The target is the PpiC domain of the foldase PrsA from Lactococcus lactis subsp. cremoris: QPKVTVQHILTSDEDTAKQVISDLAAGKDFAMLAKTDSIDTATKDNGGKISFELNNKTLDATFKDAAYKLKNGDYTQTPVKVTDGYEVIKMIN

The starting binder is a 115-residue nanobody: QLQLVESGGGLVQAGGSMRLSCAASRNIEDYTMGWHRQAPGKQRELVAKIIATVTYYADSVKGRFTISRDNTKNTVYLQMNSLKVEDTAVYYCAASRSLFTQTYWGQGTQVTVSS

Structure prediction before any mutation:
Amino acid sequence: QPKVTVQHILTSDEDTAKQVISDLAAGKDFAMLAKTDSIDTATKDNGGKISFELNNKTLDATFKDAAYKLKNGDYTQTPVKVTDGYEVIKMIN
Amino acid sequence: QLQLVESGGGLVQAGGSMRLSCAASRNIEDYTMGWHRQAPGKQRELVAKIIATVTYYADSVKGRFTISRDNTKNTVYLQMNSLKVEDTAVYYCAASRSLFTQTYWGQGTQVTVSS
């Protein structure tokens, strides 16, 4: 099955996610922002990386939809509301 | 497979306090942990959850209940203070990973609050 790899940062509030997006626009490194700002302990210390199969049925649908709209190297320009907070997502491939 | 076992339930008078524990069969550091409850004739509802150190509470329990975790003991707690008859329910421990829909459930522990 083909796999999708993204980097993501989960925050507890929208304003933090907006600040992450602003920092990315200012050229800050996604992996360092994941380490400092993400509350997803499973991925924050590995650049926020997560891989999943295209036919995955267990990931948050809003997360997947936002990720699938991105070109490689692009990141979400507004926070993505998910069950556990707000996401900033960058498509890797 | 993650197994969850609740304990600490029982009978308590209104106004009283009770602490529930949930022992996990493995490390829970990367899980969102939560407590849900189901009163007779009602649907199961979220009471509290904790993601890393960030906590969320249902409006009906804010200020009275506190969720906490001890990752070194693979255990999650629910401290319930100022208990009301309406808090009577079976309480379930839940675990999930962020962004995933799979939830692991315990078998539940009964909390009965008498007037």

The site on PrsA combines strand residues H8, L10 and E87, helix residue F63, and surrounding loops bearing S12, I39 to A42, K57 to D60 and V82 to D84. Numbering is sequential along each chain and follows no antibody scheme.

All structures and binding effects here come from computation rather than experiment. Every mutation is in the nanobody, and each design is built on and compared with the reference, the best design so far.

## Design 1: V54Q+L99M

Consider V54Q+L99M. In CDR2, V54 touches PrsA's S12; in CDR3, L99 nestles against PrsA's H8, F63, V82 and E87 and shares a backbone hydrogen bond with its D60. Does the pair raise, lower or preserve predicted binding?

It lowers it, and no reliable binding geometry emerges. Both replacements are more flexible and may fit less snugly, but either could be responsible.

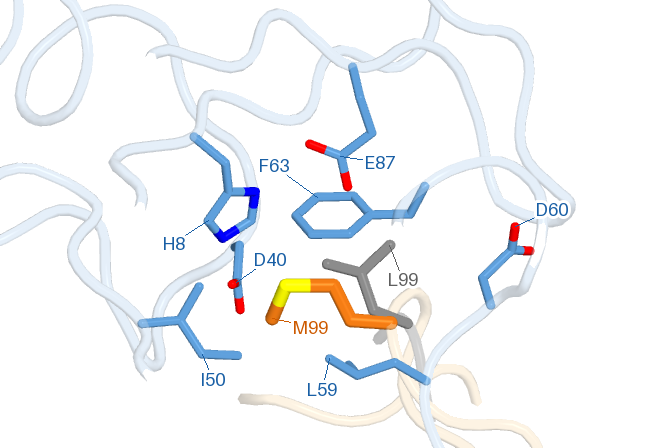
L99M is shown with the old side chain in gray, the new in orange, and PrsA's H8, D40, I50, L59, D60, F63 and E87 in blue. Dashes in these pictures mark polar contacts in a single prediction; the text follows the consensus of the predictions, so the two can differ.

## Design 2: L99Y+T101S

L99Y+T101S replaces the same leucine and CDR3's T101, which rests on PrsA's T58 and hydrogen-bonds to its backbone. Is this design predicted to bind less or more avidly than the reference?

Less avidly, with its placement uncertain. Tyrosine may crowd the leucine's niche, while serine gives up a methyl group useful for packing.

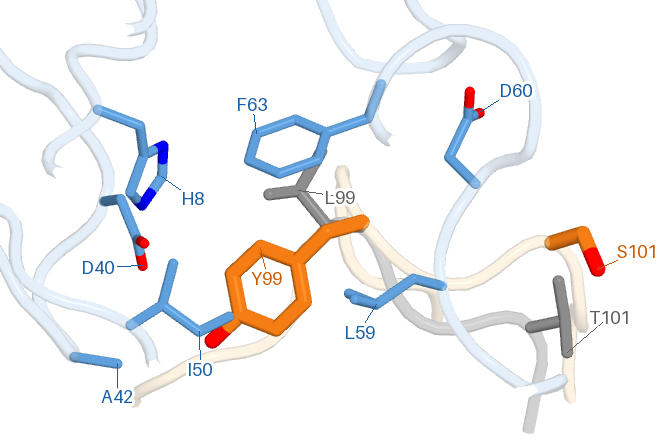
L99Y+T101S appears with target residues including H8, L59, D60 and F63.

## Design 3: A52H

A52 in CDR2 just grazes the target's I39 and T41. What does A52H do to binding?

It impairs predicted binding, and the model cannot settle on a complex. An imidazole ring may need more room than this spot offers.

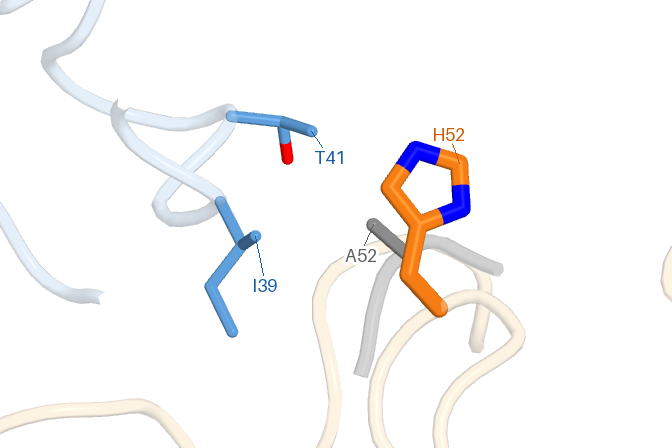
A52H is shown beside PrsA's I39 and T41.

## Design 4: E29H+T32Y

Consider E29H+T32Y in CDR1, where the E29 backbone hydrogen-bonds to PrsA's T41, and T32 to its D84. Does predicted binding rise, fall or hold?

It falls, leaving no trustworthy contacts to inspect. A bulky tyrosine may be unable to reproduce threonine's short-range bond, though E29H could also contribute.

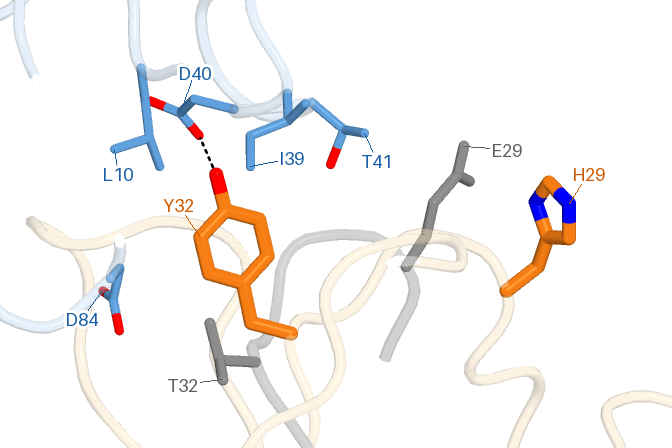
E29H+T32Y appears with PrsA's L10, I39, D40, T41 and D84.

## Design 5: T101K

T101K replaces the threonine that lies against and bonds to the target's T58. Would you expect less or more avid binding than the reference?

The prediction is less avid binding, without a dependable pose. A long, charged lysine may pack poorly here or be repelled by the target's nearby K57.

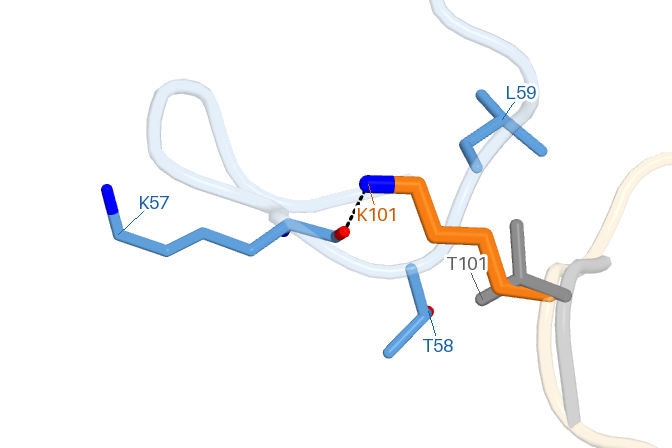
T101K is drawn with PrsA's K57, T58 and L59.

## Design 6: Y56K+T101I

Y56 in CDR2 hydrogen-bonds to the backbone of PrsA's D84, while T101 engages its T58. Can you explain what Y56K+T101I does to binding?

It greatly enhances predicted binding, and this design becomes the reference. I101 loses the hydroxyl's bond but keeps the backbone pairing and packing with PrsA's T58. K56 only brushes the target's S12 and D84, and L99 loses contact with its V82. Isoleucine may help by adding nonpolar surface in a threonine-like shape, but neither mutation is tested alone.

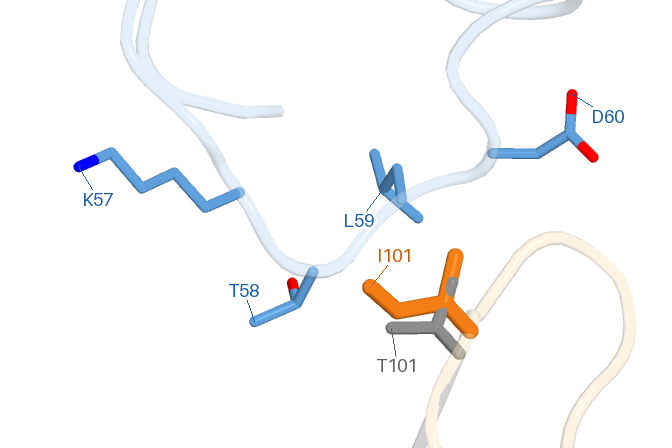
T101I is shown with PrsA's K57, T58, L59 and D60.

## Design 7: F100Y+I101G

Consider F100Y+I101G in CDR3. F100 leans on the target's T58 and L59, and I101 pairs with its T58. Does the change raise, lower or preserve predicted binding?

It lowers it sharply, and the complex is poorly defined. Glycine removes side-chain packing and probably loosens the loop; tyrosine's added hydroxyl may carry its own cost.

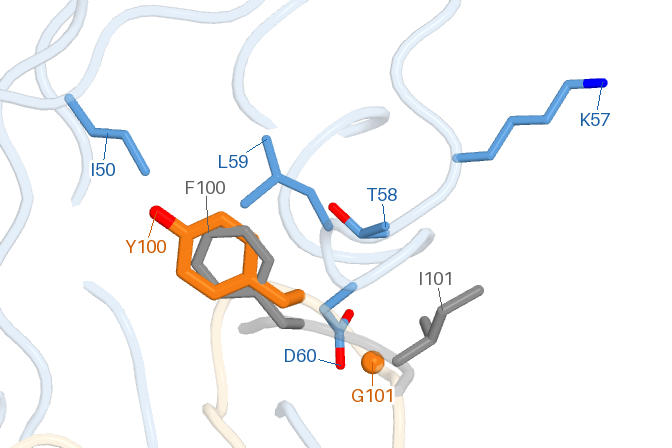
F100Y+I101G appears with PrsA's I50 and K57 to D60.

## Design 8: D30K

D30 in CDR1 hydrogen-bonds to PrsA's T41 and touches its A42. Is the D30K design predicted to bind less or more avidly than the reference?

About equally avidly, so the reference stays. K30 keeps the contact with the target's A42 but loses the hydrogen bond, suggesting that neither that bond nor the negative charge is essential.

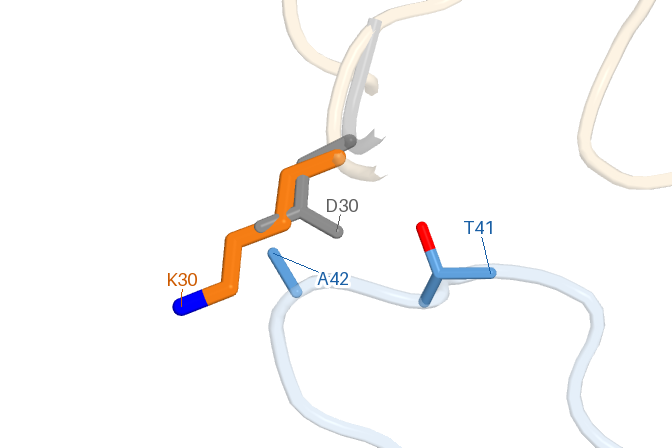
D30K is shown beside PrsA's T41 and A42.

## Design 9: D30G+I101L

D30 meets the target's T41 and A42, and I101 its T58. What does D30G+I101L do to binding?

It severely impairs predicted binding, with no convincing pose. Leucine branches farther from the backbone than isoleucine and may support the backbone pairing less well. Alternatively, glycine may make CDR1 too mobile.

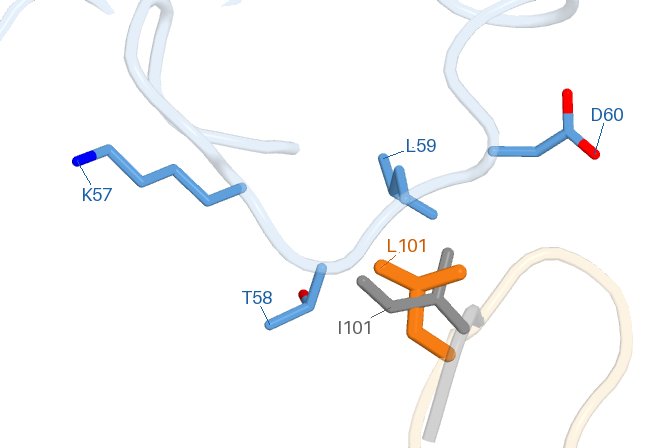
I101L is drawn with PrsA's K57 to D60.

## Design 10: T32R+R97M

Consider T32R+R97M. T32 touches and hydrogen-bonds to PrsA's D84, while R97 in CDR3 skims its A42. Is predicted binding raised, lowered or preserved?

It is greatly lowered, even though R32 packs against the target's D84 and forms a salt bridge with it. M97 remains marginal, and the binder's S98 loses its hydrogen bond to that same aspartate. Arginine's bulk may disturb a close fit, though losing R97 could matter too.

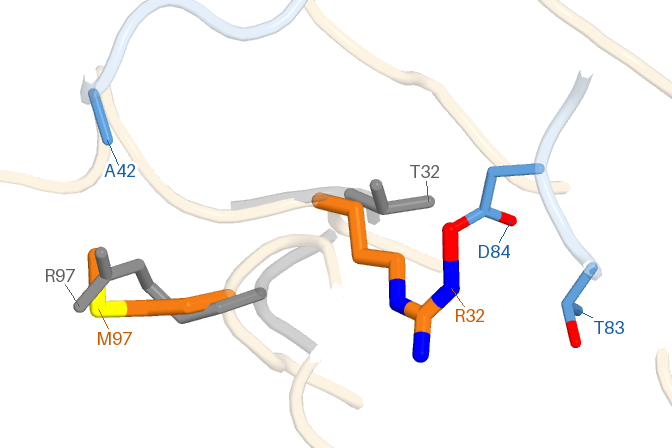
T32R+R97M appears with PrsA's A42, T83 and D84.

## Design 11: V54I

V54I enlarges the CDR2 valine resting on the target's S12. Should it bind less or more avidly than the reference?

About equally avidly, by prediction, and it is not kept. I54 makes the same contact, so the extra carbon apparently adds little.

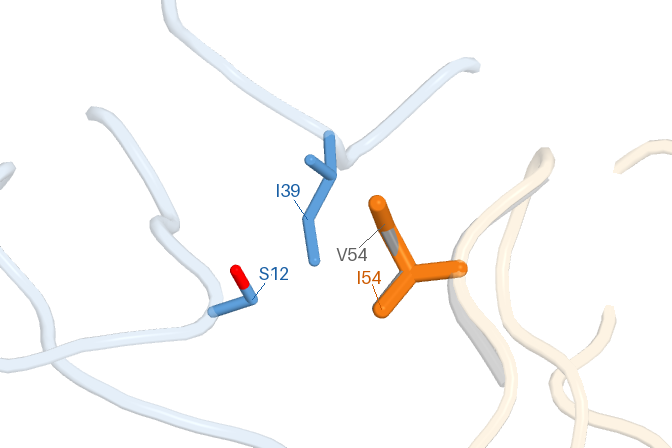
V54I is shown with PrsA's S12 and I39.

## Design 12: T32K+S98F

T32 and CDR3's S98 both hydrogen-bond to PrsA's D84. How does T32K+S98F affect binding?

It strongly impairs predicted binding, and the nanobody cannot be placed with confidence. Replacing two small hydroxyl-bearing residues with large ones probably overcrowds the area, despite lysine's complementary charge.

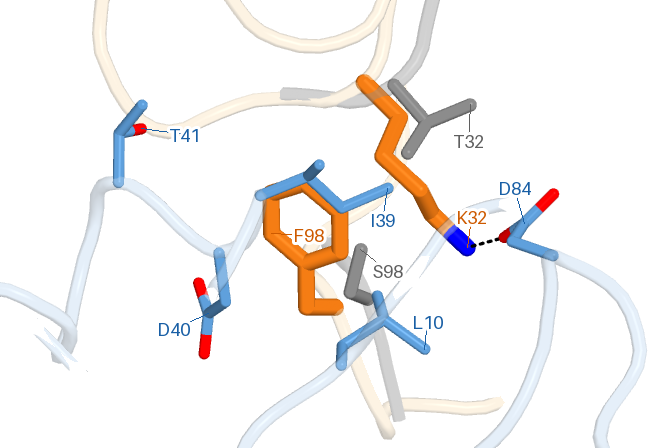
T32K+S98F appears with PrsA's L10, I39, D40, T41 and D84.

## Design 13: R97I+L99I

Consider R97I+L99I. R97 scarcely reaches the target's A42, whereas L99 sits against its H8, F63 and E87 and bonds to its D60 backbone. Does predicted binding rise, fall or hold?

It falls steeply, with no reliable new contacts. This niche may need leucine's particular shape, or R97 may have a role that its target contacts do not reveal.

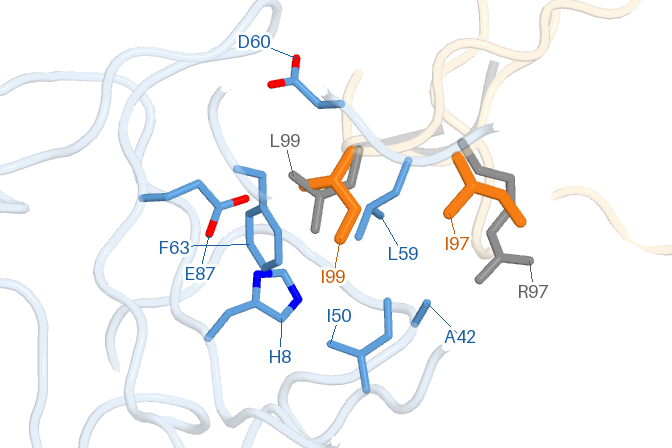
R97I+L99I is drawn with target residues including H8, A42, D60, F63 and E87.

## Design 14: D30H+F100M

D30H+F100M alters the aspartate on PrsA's T41 and A42 and the phenylalanine on its T58 and L59. Is predicted binding less or more avid than the reference's?

More avid, and this becomes the reference. H30 packs against the target's T41 and A42, hydrogen-bonding to both backbones and to the threonine side chain. M100 retains phenylalanine's partners. Histidine's richer contacts plausibly explain the gain, although methionine may share the credit.

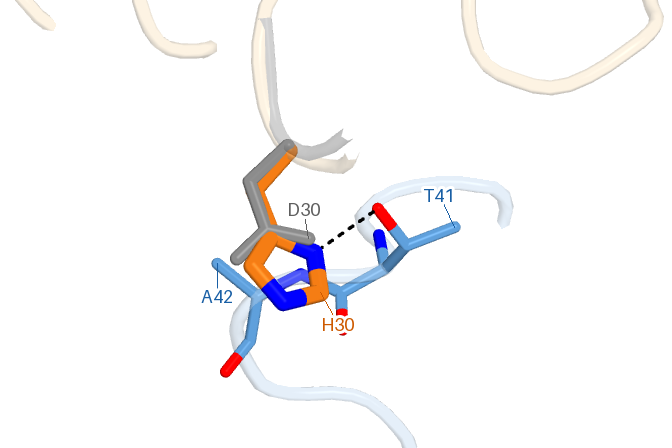
D30H is shown beside PrsA's T41 and A42.

## Design 15: A52D

A52 still makes only glancing contact with the target's I39 and T41. What does A52D do to binding?

It impairs predicted binding. D52 now presses on the target's T41 but gains no hydrogen bond, so its charge may be partly buried without compensation. As with histidine, outgrowing alanine seems costly.

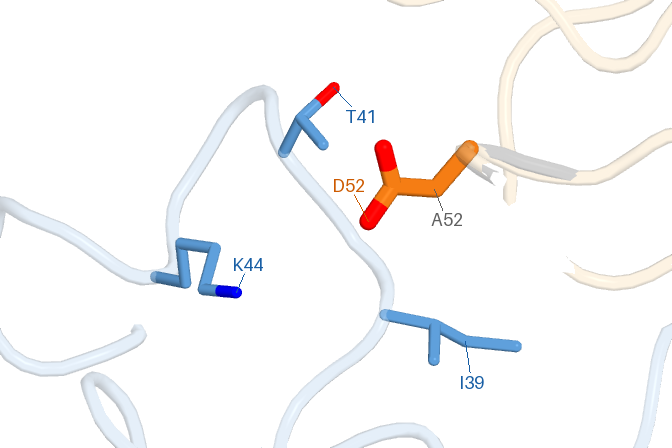
A52D appears with PrsA's I39, T41 and K44.

## Design 16: H30L+S98K

Consider H30L+S98K. H30 bonds to PrsA's T41 and A42, while S98 now only grazes its L10, D40 and D84. Does the pair raise, lower or preserve predicted binding?

It lowers it greatly, leaving the arrangement uncertain. Leucine's side chain cannot hydrogen-bond, and lysine may be too long for position 98.

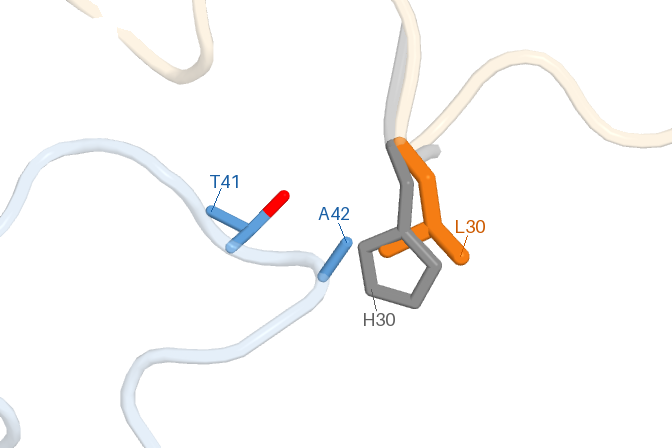
H30L is laid onto the earlier design's pose, beside PrsA's T41 and A42.

## Design 17: S98P

S98P replaces that serine lying loosely by the target's L10, D40 and D84. Would you expect less or more avid binding than the reference?

More avid binding is predicted, making this the new reference. P98 packs against the target's L10 and D40. Its compact ring probably fills spare space and may also steady CDR3 next to L99.

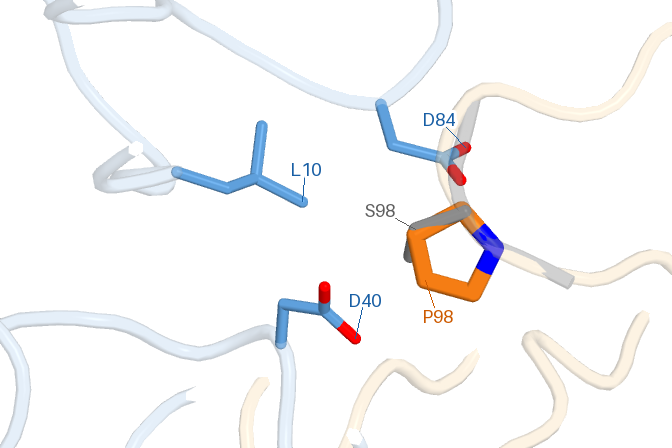
S98P is shown with PrsA's L10, D40 and D84.

## Design 18: T32N

T32 both rests on and hydrogen-bonds to PrsA's D84. Can you explain what T32N does to binding?

It impairs predicted binding. N32 keeps the bond but loses the packing, and the binder's K49 loses a hydrogen bond to the target's T83 backbone. Threonine's shape thus seems to matter alongside its polarity.

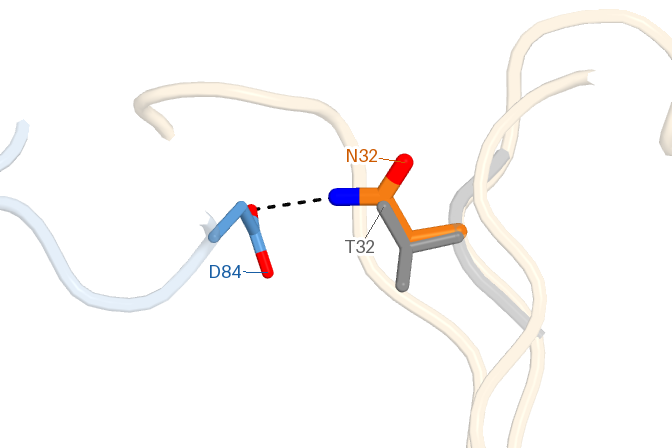
T32N is drawn beside PrsA's D84.

## Design 19: R97N+P98A

Consider R97N+P98A, with R97 at the fringe of the target's A42 and P98 against its L10 and D40. Is predicted binding raised, lowered or preserved?

It is sharply lowered, and no credible pose remains. Losing proline's packing and rigidity is a likely cause, though R97N may contribute.

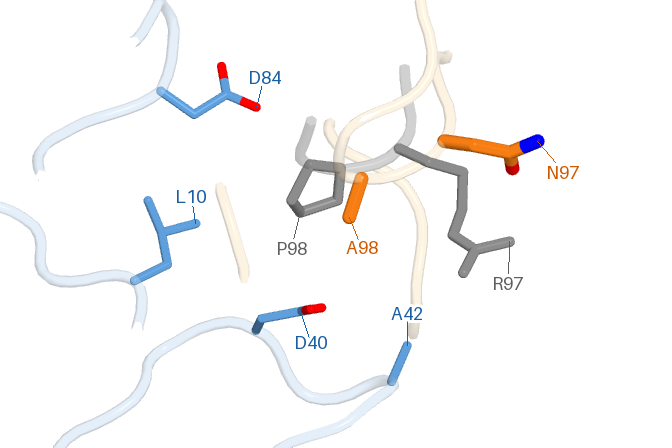
R97N+P98A appears with PrsA's L10, D40, A42 and D84.

## What the predictions favor

The best overall is design 17, carrying D30H+Y56K+S98P+F100M+T101I and predicted to bind far better than the start: QLQLVESGGGLVQAGGSMRLSCAASRNIEHYTMGWHRQAPGKQRELVAKIIATVTKYADSVKGRFTISRDNTKNTVYLQMNSLKVEDTAVYYCAASRPLMIQTYWGQGTQVTVSS

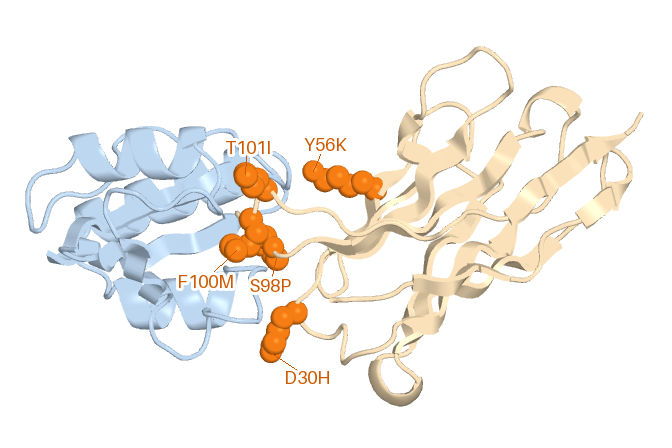
The final complex shows PrsA in pale blue and the nanobody in pale orange, with side chains that differ from the start as orange spheres.

The predictions favor a nonpolar CDR3 stretch anchored by backbone hydrogen bonds to PrsA's T58 and D60. Proline suits binder position 98, against the target's L10 and D40, and leucine suits 99, against its H8, F63 and E87. Methionine or phenylalanine at 100 covers the target's T58 and L59, followed by a beta-branched residue such as isoleucine at 101.

Around this core, they favor histidine at 30 for the target's T41 and A42, and threonine at 32 for its D84. That aspartate also forms a salt bridge with the binder's K49 and touches its I51, neither of which is varied. The binder's K56 ends up hydrogen-bonded to the target's S12 backbone. Position 52 does best as alanine, while 54 accepts valine or isoleucine.

The predictions argue against larger residues at 32 and 52 and lysine at 101. Paired mutations also caution, less conclusively, against bulky side chains at 98, glycine at 30 or 101, and replacing R97 or L99.